Student: The target is the nitrogenase-stabilizing/protective protein NifW from Gloeothece citriformis: MMTTAKTFAEFKTLTDTEDYLQFFGIAYDQGFVNVNRLHILKQFSKLIEEVDAAFPTLSETEKLEKYGQAFEEAYELFKTSSPLETKLFKVFQEKPKDVVFLKDLTK

The starting antibody Fv, numbered sequentially along each chain, is: VH: QVQLQESGAGLVKPSETLSLTCGVAGGSISSAYLSWIRQPPGKGLEWIGEIYYTGSTNYNPSLKSRVTISVDTSKSQFSLKLSSVTAADTAVYYCARLVINITENLTEEYWGQGTLVTVSS VL: DIQMTQSPSILSASVGDRVTITCRASQSDGYIFAWYQQKPGKAPTLVIYDFNSSVSGVPSRFSGTESGTEFTLTISSLQPDDFATYYCQQLYKNTRTFGQGTKLEIK

Predicted structure:
């Protein structure tokens, strides 16, 4: 049995969706991942760019916390019937949470 | 340098099973998407299916009832079986290996050179 | 089933031209695209992957964009080595589909 501290260097060696889920300690359904693996990874790739832009001064440890939140939100996104519509992601919320941009824009 | 090589019989009789193996050299199959693609002579590409290195498979719905893809990680090989073949299954068959690393902004995909399989009496 | 339409089927152009090849998907979201180049007698090679644009060995004159259900490959200044057949590929959920191909010929 071994426990290793999560490091940014270890994070950068990960390649597949299951690796990220295990690294961040996110419980997952294997059947769901088999269908959505690359879609989740694509969404995560977008979110980490946005995290870096929104929080440019974070330490590596703080980045990993944001990245973990981002991955979990990317994973959960594809459980919805229209996953790629505009969404407000919790990882960026530092302001009031009742933003309804998508509904206003589509109607 | 990763290299892929298809092997198997080039002539298969109608109603029998087409069977191919792809050997992967110069790289790990870990974290890889391992695919089979075919191209009938003079025609376009058709995705047959893929296996993720841990054994989960995705198949082209039009072929799913006849396709089995498997992987042998100890030999760095993966295989295709296509049952109940007809002349319409005559094609060049390719194997391919895809790895995506988003944190290093690196995508690598290597294909075998392809092998012609002819279905004929 | 997922339907893709690639156009044009044949494109004649001269060295130095900017050329554009288009694929249209039948689904409005939840897809990942790629572009492949194939020369006669050779296996296809990946030239564009949707969310990870650094494909090793691919010249910067190749670019891909997506807008709604439309995927576009652009070659900004056509070179002699670029005359080939091009295929788009879409991944929707767990199914990959190739377009019918575009033969790019010397004018």
């Amino acid at each position: 049995m071994m426990t290793t501290a999560k490091t940014f260097a270890e994070f950068k060696t990960l390649t597949d969706t299951e690796d990220y889920l295990q690294f961040f300690g996110i419980a997952y359904d294997q059947g769901f991942v088999n269908v959505n693996r690359l879609h989740i990874l694509k969404q995560f790739s977008k979110l980490i760019e946005e995290v870096d832009a929104a929080f440019p001064t974070l330490s590596e440890t703080e980045k990993l916390e944001k990245y973990g939140q981002a991955f979990e939100e990317a994973y959960e996104l594809f459980k919805t019937s229209s996953p790629l519509e505009t969404k407000l992601f919790k990882v960026f919320q530092e302001k009031p949470k009742d933003v309804v941009f998508l509904k206003d824009l589509t109607k | 340098q990763v290299q892929l090589q298809e092997s198997g019989a080039g002539l298969v009789k109608p109603s029998e099973t087409l069977s191919l193996t792809c050997g992967v050299a110069g790289g790990s199959i870990s974290s890889a998407y391992l695919s089979w693609i075919r191209q009938p002579p003079g025609k376009g590409l058709e995705w047959i299916g893929e296996i993720y290195y841990t054994g989960s498979t995705n198949y082209n719905p039009s072929l799913k009832s006849r396709v089995t893809i498997s992987v042998d990680t100890s030999k760095s090989q993966f295989s295709l079986k296509l049952s109940s073949v007809t002349a319409a299954d005559t094609a060049v068959y390719y194997c391919a290996r895809l790895v995506i690393n988003i944190t290093e902004n690196l995508t690598e995909e290597y294909w075998g050179q392809g092998t012609l399989v002819t279905v004929s009496s | 089933d997922i339907q893709m339409t690639q156009s044009p089927s044949i494109l004649s152009a001269s060295v130095g031209d900017r050329v554009t090849i288009t694929c249209r998907a039948s689904q409005s979201d939840g897809y990942i695209f790629a572009w492949y180049q194939q020369k006669p007698g050779k296996a296809p090679t990946l030239v564009i992957y949707d969310f990870n644009s650094s494909v090793s060995g691919v010249p910067s004159r190749f670019s891909g964009t997506e807008s709604g259900t439309e995927f576009t490959l652009t070659i900004s200044s056509l070179q002699p080595d670029d005359f080939a057949t091009y295929y788009c590929q879409q991944l929707y959920k767990n199914t990959r589909t190739f377009g019918q191909g575009t033969k790019l010929e010397i004018k």

Tutor: All structures and binding outcomes here are computed predictions, not assay results.

Student: Could light-chain Ile32Leu/Arg96Met weaken the interaction?

Tutor: Unlikely; predicted binding stays similar, so the starting design remains the baseline. Light-chain Leu32 covers target Leu38, His39 and Lys42 just as its isomer did. Light-chain Arg96 only grazed target Leu38, so little is lost when methionine makes no lasting contact.

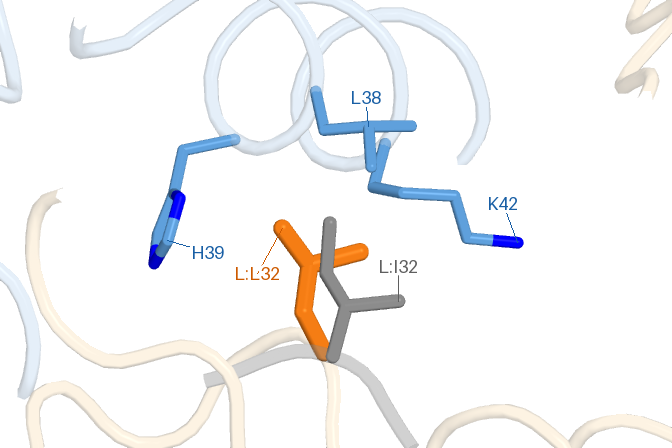
Light-chain Ile32Leu, with the old side chain gray, the new one orange, and target Leu38, His39 and Lys42 blue. Dashes in these pictures mark polar contacts in a single prediction; the text counts only contacts that most of the models share.

Student: Is heavy-chain Ser31Asp with light-chain Phe51Leu worth pursuing?

Tutor: No, it is predicted to bind worse. Heavy-chain Asp31 keeps a hydrogen bond to target Thr15 but brings negative charge near target Asp16 and Asp19. Light-chain Leu51 still meets target Leu41 and Lys42, making repulsion the likelier explanation.

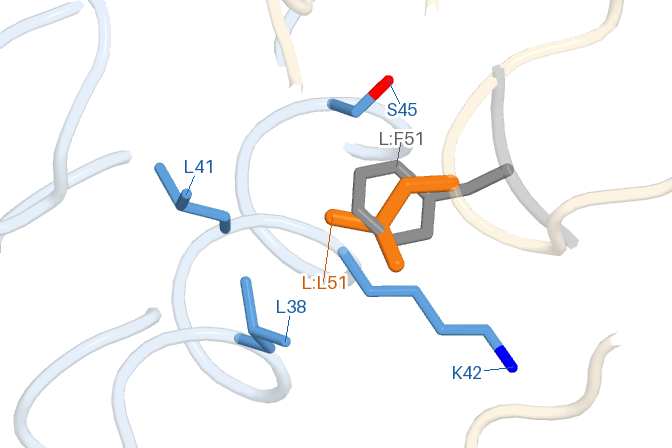
Light-chain Phe51Leu beside target Leu38, Leu41, Lys42 and Ser45.

Student: Does heavy-chain Ile102Phe with light-chain Gly30Asp make the binder stick better?

Tutor: No, modelled binding stays roughly where it was. In CDR-H3, Phe102 retains target Leu41, Phe44 and Ser45, trading Tyr20 for Ile48. Light-chain Asp30 reaches target Phe78 and Leu84, but heavy-chain Ser31 loses its hydrogen bond, so gains and losses may cancel.

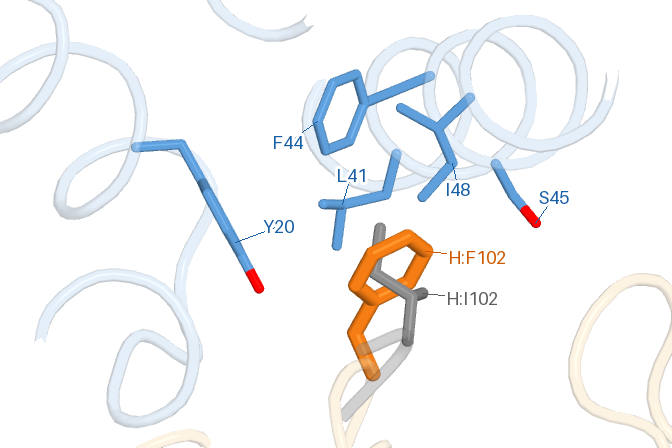
Heavy-chain Ile102Phe among target Tyr20, Leu41, Phe44, Ser45 and Ile48.

Student: Would heavy-chain Tyr52Leu with light-chain Leu91His lose grip?

Tutor: Yes, its grip is expected to loosen. Heavy-chain Tyr52 lies against target Asp16 and Arg37 and hydrogen-bonds to Asp16; leucine, lacking a hydroxyl, keeps only Arg37. Light-chain His91 adds a backbone hydrogen bond to target His39 but puts a polar ring against hydrophobic target Leu38. Either substitution could be responsible.

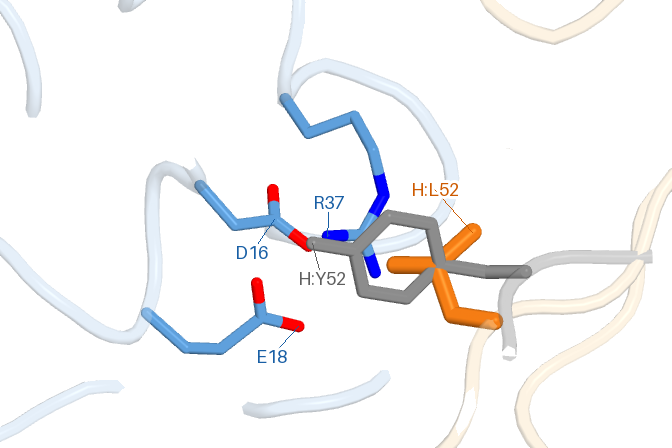
Heavy-chain Tyr52Leu near target Asp16, Glu18 and Arg37.

Student: Could light-chain Tyr31Asn/Tyr49Met/Phe51Glu weaken the interaction?

Tutor: Yes, it is predicted to weaken it. Light-chain Glu51 abandons phenylalanine's packing against target Leu41 and Lys42, plausibly because charge suits that patch poorly. That lysine also loses its hydrogen bond to the light-chain Tyr31 backbone and its salt bridge to light-chain Asp50. Light-chain position 49 stays peripheral.

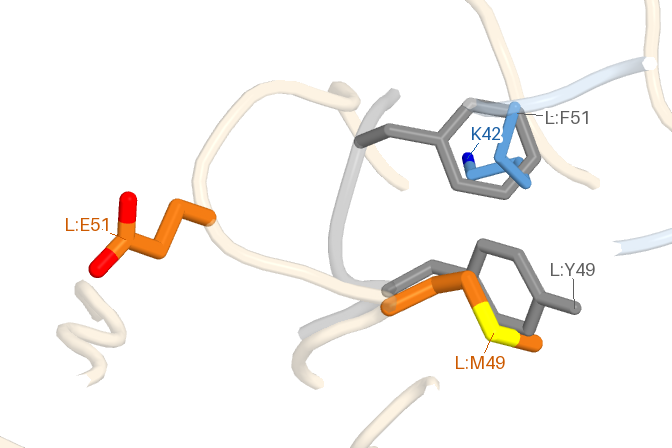
Light-chain Phe51Glu/Tyr49Met near target Lys42, with the old binder overlaid on the new pose.

Student: Is heavy-chain Thr103Met with light-chain Gly30Asn/Phe51Ile worth pursuing?

Tutor: Yes, it is predicted to bind better and becomes the baseline. Light-chain Ile51 contacts target Leu38 instead of Leu41, keeping Lys42, while light-chain Asn30 settles against target Phe78 and Leu84. Heavy-chain Met103 still touches target Phe11 and Lys12 but loses threonine's hydrogen bond to the Lys12 backbone. The new packing may outweigh that loss.

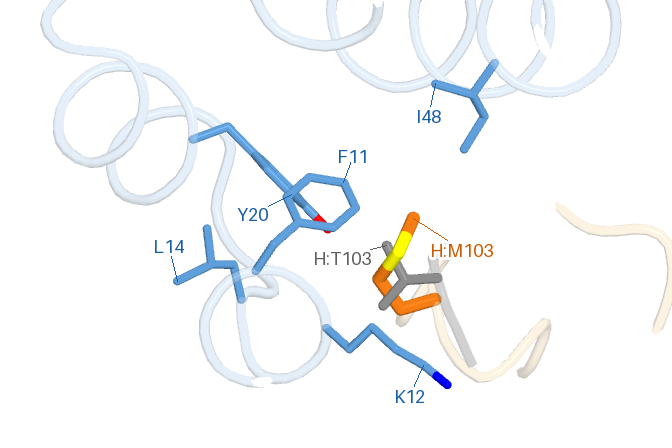
Heavy-chain Thr103Met beside target Phe11, Lys12 and Tyr20.

Student: Does heavy-chain Ser56Asn/Ile102Trp make it stick better?

Tutor: No, computed binding worsens. Heavy-chain Asn56 adds a hydrogen bond to target Asn34, and heavy-chain Trp102 adds contact with target Tyr20 and a bond to the Thr15 backbone. However, heavy-chain Met103 leaves target Lys12, and light-chain Ile32 leaves target Lys42. The bulky indole may unsettle the fit.

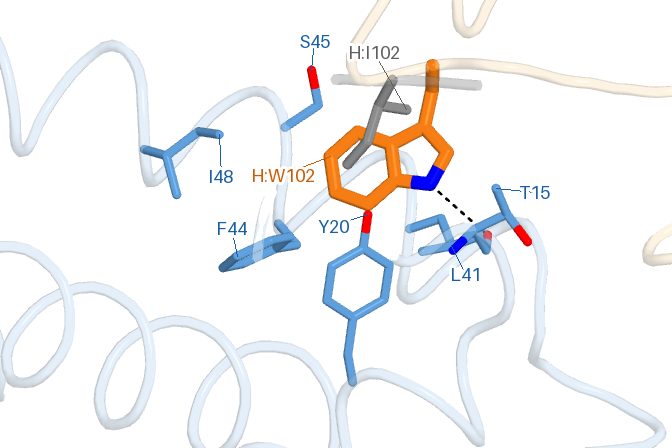
Heavy-chain Ile102Trp among target Thr15, Tyr20, Leu41 and Phe44.

Student: Would heavy-chain Ile102Leu with light-chain Leu91Tyr lose grip?

Tutor: Yes, the modelled grip loosens. Heavy-chain Leu102 preserves isoleucine's contacts, while light-chain Tyr91 extends beyond target Leu38 to His39. Heavy-chain Ser31 and Tyr53 lose hydrogen bonds to target Asp16, perhaps because the larger ring shifts the binder.

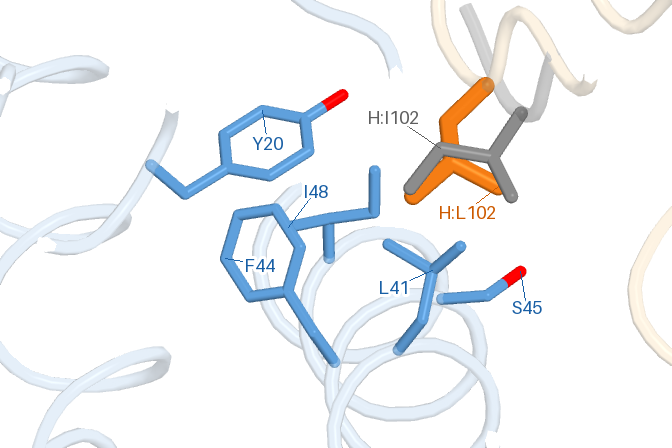
Heavy-chain Ile102Leu beside target Leu41, Phe44 and Ser45.

Student: Could heavy-chain Met103Gly with light-chain Lys93Gly weaken the interaction?

Tutor: Unlikely; it is predicted to strengthen it, and both substitutions carry forward. The glycines give up methionine's packing against target Phe11 and Lys12 and lysine's backbone bond to target His39. Meanwhile, heavy-chain Asn101 hydrogen-bonds to the target Lys12 backbone, and the heavy-chain Ile102 backbone to target Tyr20. Glycine may let CDR-H3 seat more closely.

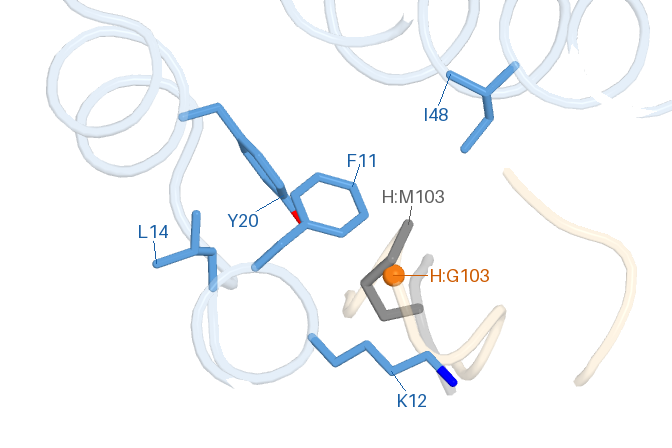
Heavy-chain Met103Gly near target Phe11, Lys12 and Tyr20.

Student: Is light-chain Gly93Lys/Asn94Asp worth pursuing?

Tutor: Not for binding; the prediction is about unchanged, and the baseline stays. Light-chain Lys93 restores the backbone bond to target His39, while light-chain position 94 only brushes target Val35 either way. This suggests the previous gain owes more to heavy-chain Gly103.

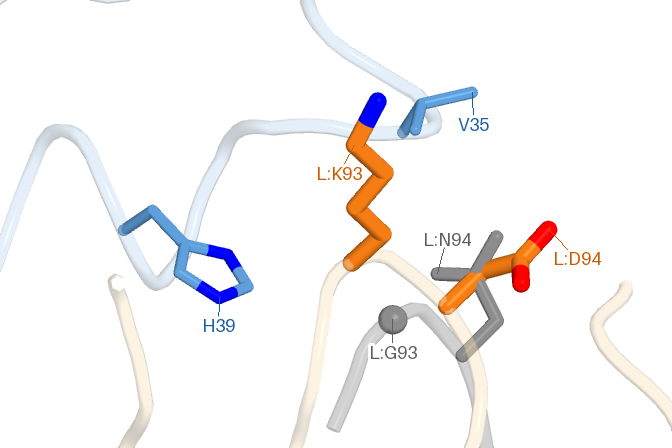
Light-chain Gly93Lys/Asn94Asp beside target Val35 and His39.

Student: Does light-chain Asn52Thr/Arg96Ile make it stick better?

Tutor: Yes, predicted binding improves slightly, making this the baseline. The old residues skimmed target Ser45 and Leu38, respectively, and neither replacement holds a contact. Light-chain Gly93 gains a backbone hydrogen bond to target His39, so the benefit may be indirect.

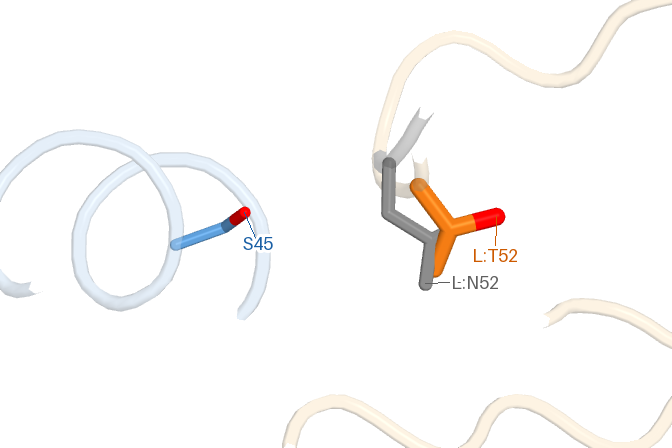
Light-chain Asn52Thr near target Ser45.

Student: Would heavy-chain Ser31Asn with light-chain Ile51Phe/Leu91Tyr lose grip?

Tutor: Yes, slightly, in the prediction. Light-chain Phe51 trades packing against target Leu38 for Ser45, and light-chain Tyr91 again reaches target His39. Heavy-chain Asn31 now rests on target Asp16, while heavy-chain Tyr52 loses its hold there, a possible source of the cost.

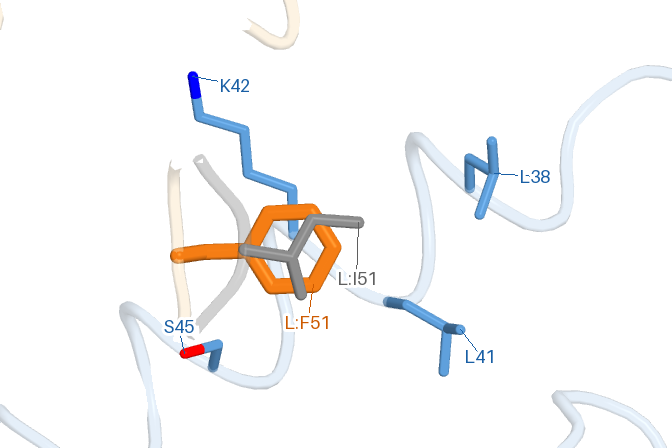
Light-chain Ile51Phe among target Leu38, Leu41, Lys42 and Ser45.

Student: Could heavy-chain Ser31Tyr with light-chain Ile32Ser/Ile51Asp weaken the interaction?

Tutor: Yes, predicted binding is far worse. Together, the light-chain isoleucines covered target Leu38, His39, Leu41 and Lys42. Serine keeps only Lys42, and aspartate instead forms a salt bridge with target Lys46. Heavy-chain Tyr31 gains packing against target Thr15 and Asp16, but the lost hydrophobic cover probably dominates.

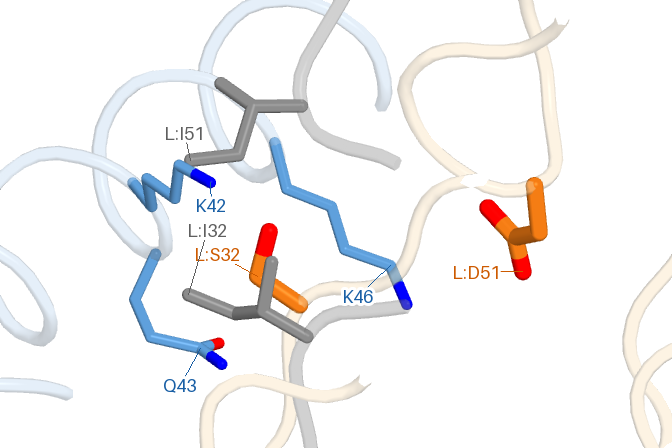
Light-chain Ile51Asp/Ile32Ser near target Lys42, Gln43 and Lys46, with the old binder overlaid on the new pose.

Student: Is heavy-chain Ser56Arg with light-chain Asp50Leu/Tyr92Asp worth pursuing?

Tutor: No, it is expected to bind worse. Uncharged light-chain Leu50 cannot keep the salt bridge to target Lys42, and heavy-chain Tyr52 lets go of target Asp16. Heavy-chain Arg56 gains contact with target Asn34, apparently too little to compensate. Light-chain position 92 has no stable contact either way.

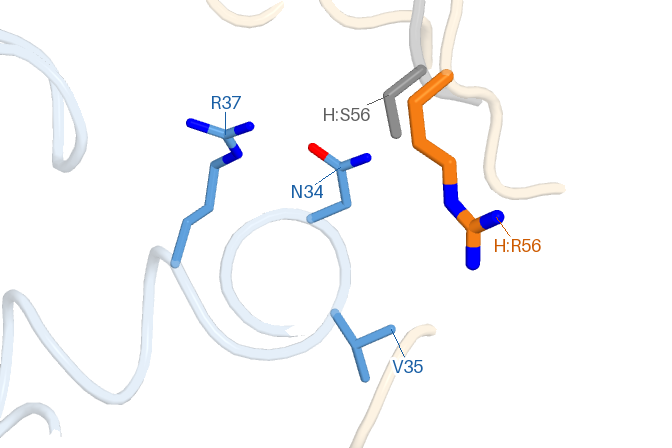
Heavy-chain Ser56Arg beside target Asn34, Val35 and Arg37.

Student: Does heavy-chain Ile100Met with light-chain Gly93Tyr make it stick better?

Tutor: No, modelled binding worsens. Heavy-chain Met100 packs against target Leu38, which isoleucine only grazed, and light-chain Tyr93 keeps the backbone bond to target His39. However, heavy-chain Asn101 and Glu104 lose packing against target Thr15 and Lys12, respectively, suggesting a disturbed CDR-H3.

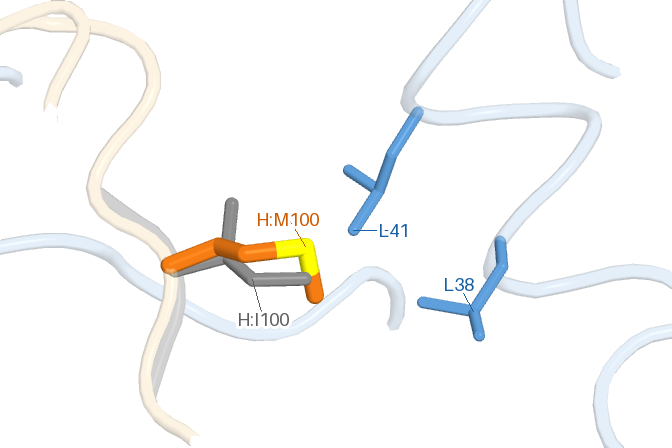
Heavy-chain Ile100Met near target Leu38 and Leu41.

Student: Which design is best overall?

Tutor: The one carrying heavy-chain Thr103Gly and light-chain Gly30Asn/Phe51Ile/Asn52Thr/Lys93Gly/Arg96Ile. It is predicted to bind far better than the start, with a confidently modelled interface.

Its sequence is: VH: QVQLQESGAGLVKPSETLSLTCGVAGGSISSAYLSWIRQPPGKGLEWIGEIYYTGSTNYNPSLKSRVTISVDTSKSQFSLKLSSVTAADTAVYYCARLVINIGENLTEEYWGQGTLVTVSS VL: DIQMTQSPSILSASVGDRVTITCRASQSDNYIFAWYQQKPGKAPTLVIYDITSSVSGVPSRFSGTESGTEFTLTISSLQPDDFATYYCQQLYGNTITFGQGTKLEIK

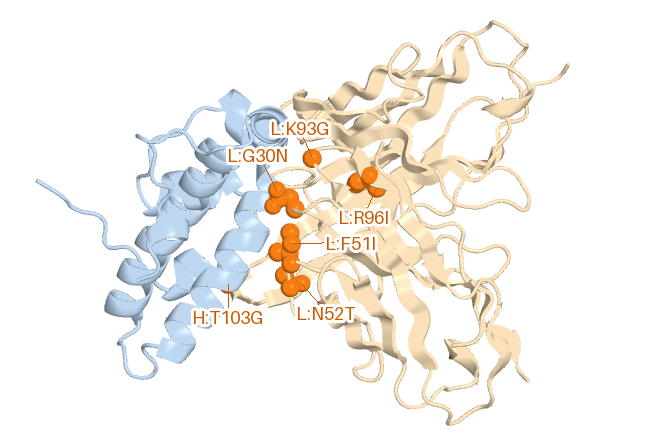
The final complex, with the target pale blue, the binder pale orange and side chains differing from the start as orange spheres.

Student: What does this target want from a binder?

Tutor: The predictions favor aliphatic side chains over the target helix bearing Leu38, Leu41 and Lys42, supplied by light-chain Ile32, Ile51 and Leu91. Acidic light-chain Asp50 and Glu66 pair with that lysine.

On the heavy chain, they favor Tyr52 bonding to target Asp16, Tyr33 against target Arg37 and Leu38, and hydrophobic Ile102 against target Tyr20 and Phe44, flanked by hydrogen-bonding Asn101 and small Gly103.

They disfavor acids at light-chain 51 or heavy-chain 31, rings at light-chain 91, tryptophan at heavy-chain 102, and losing light-chain Asp50. Because every variant combines substitutions, these individual preferences remain inferences.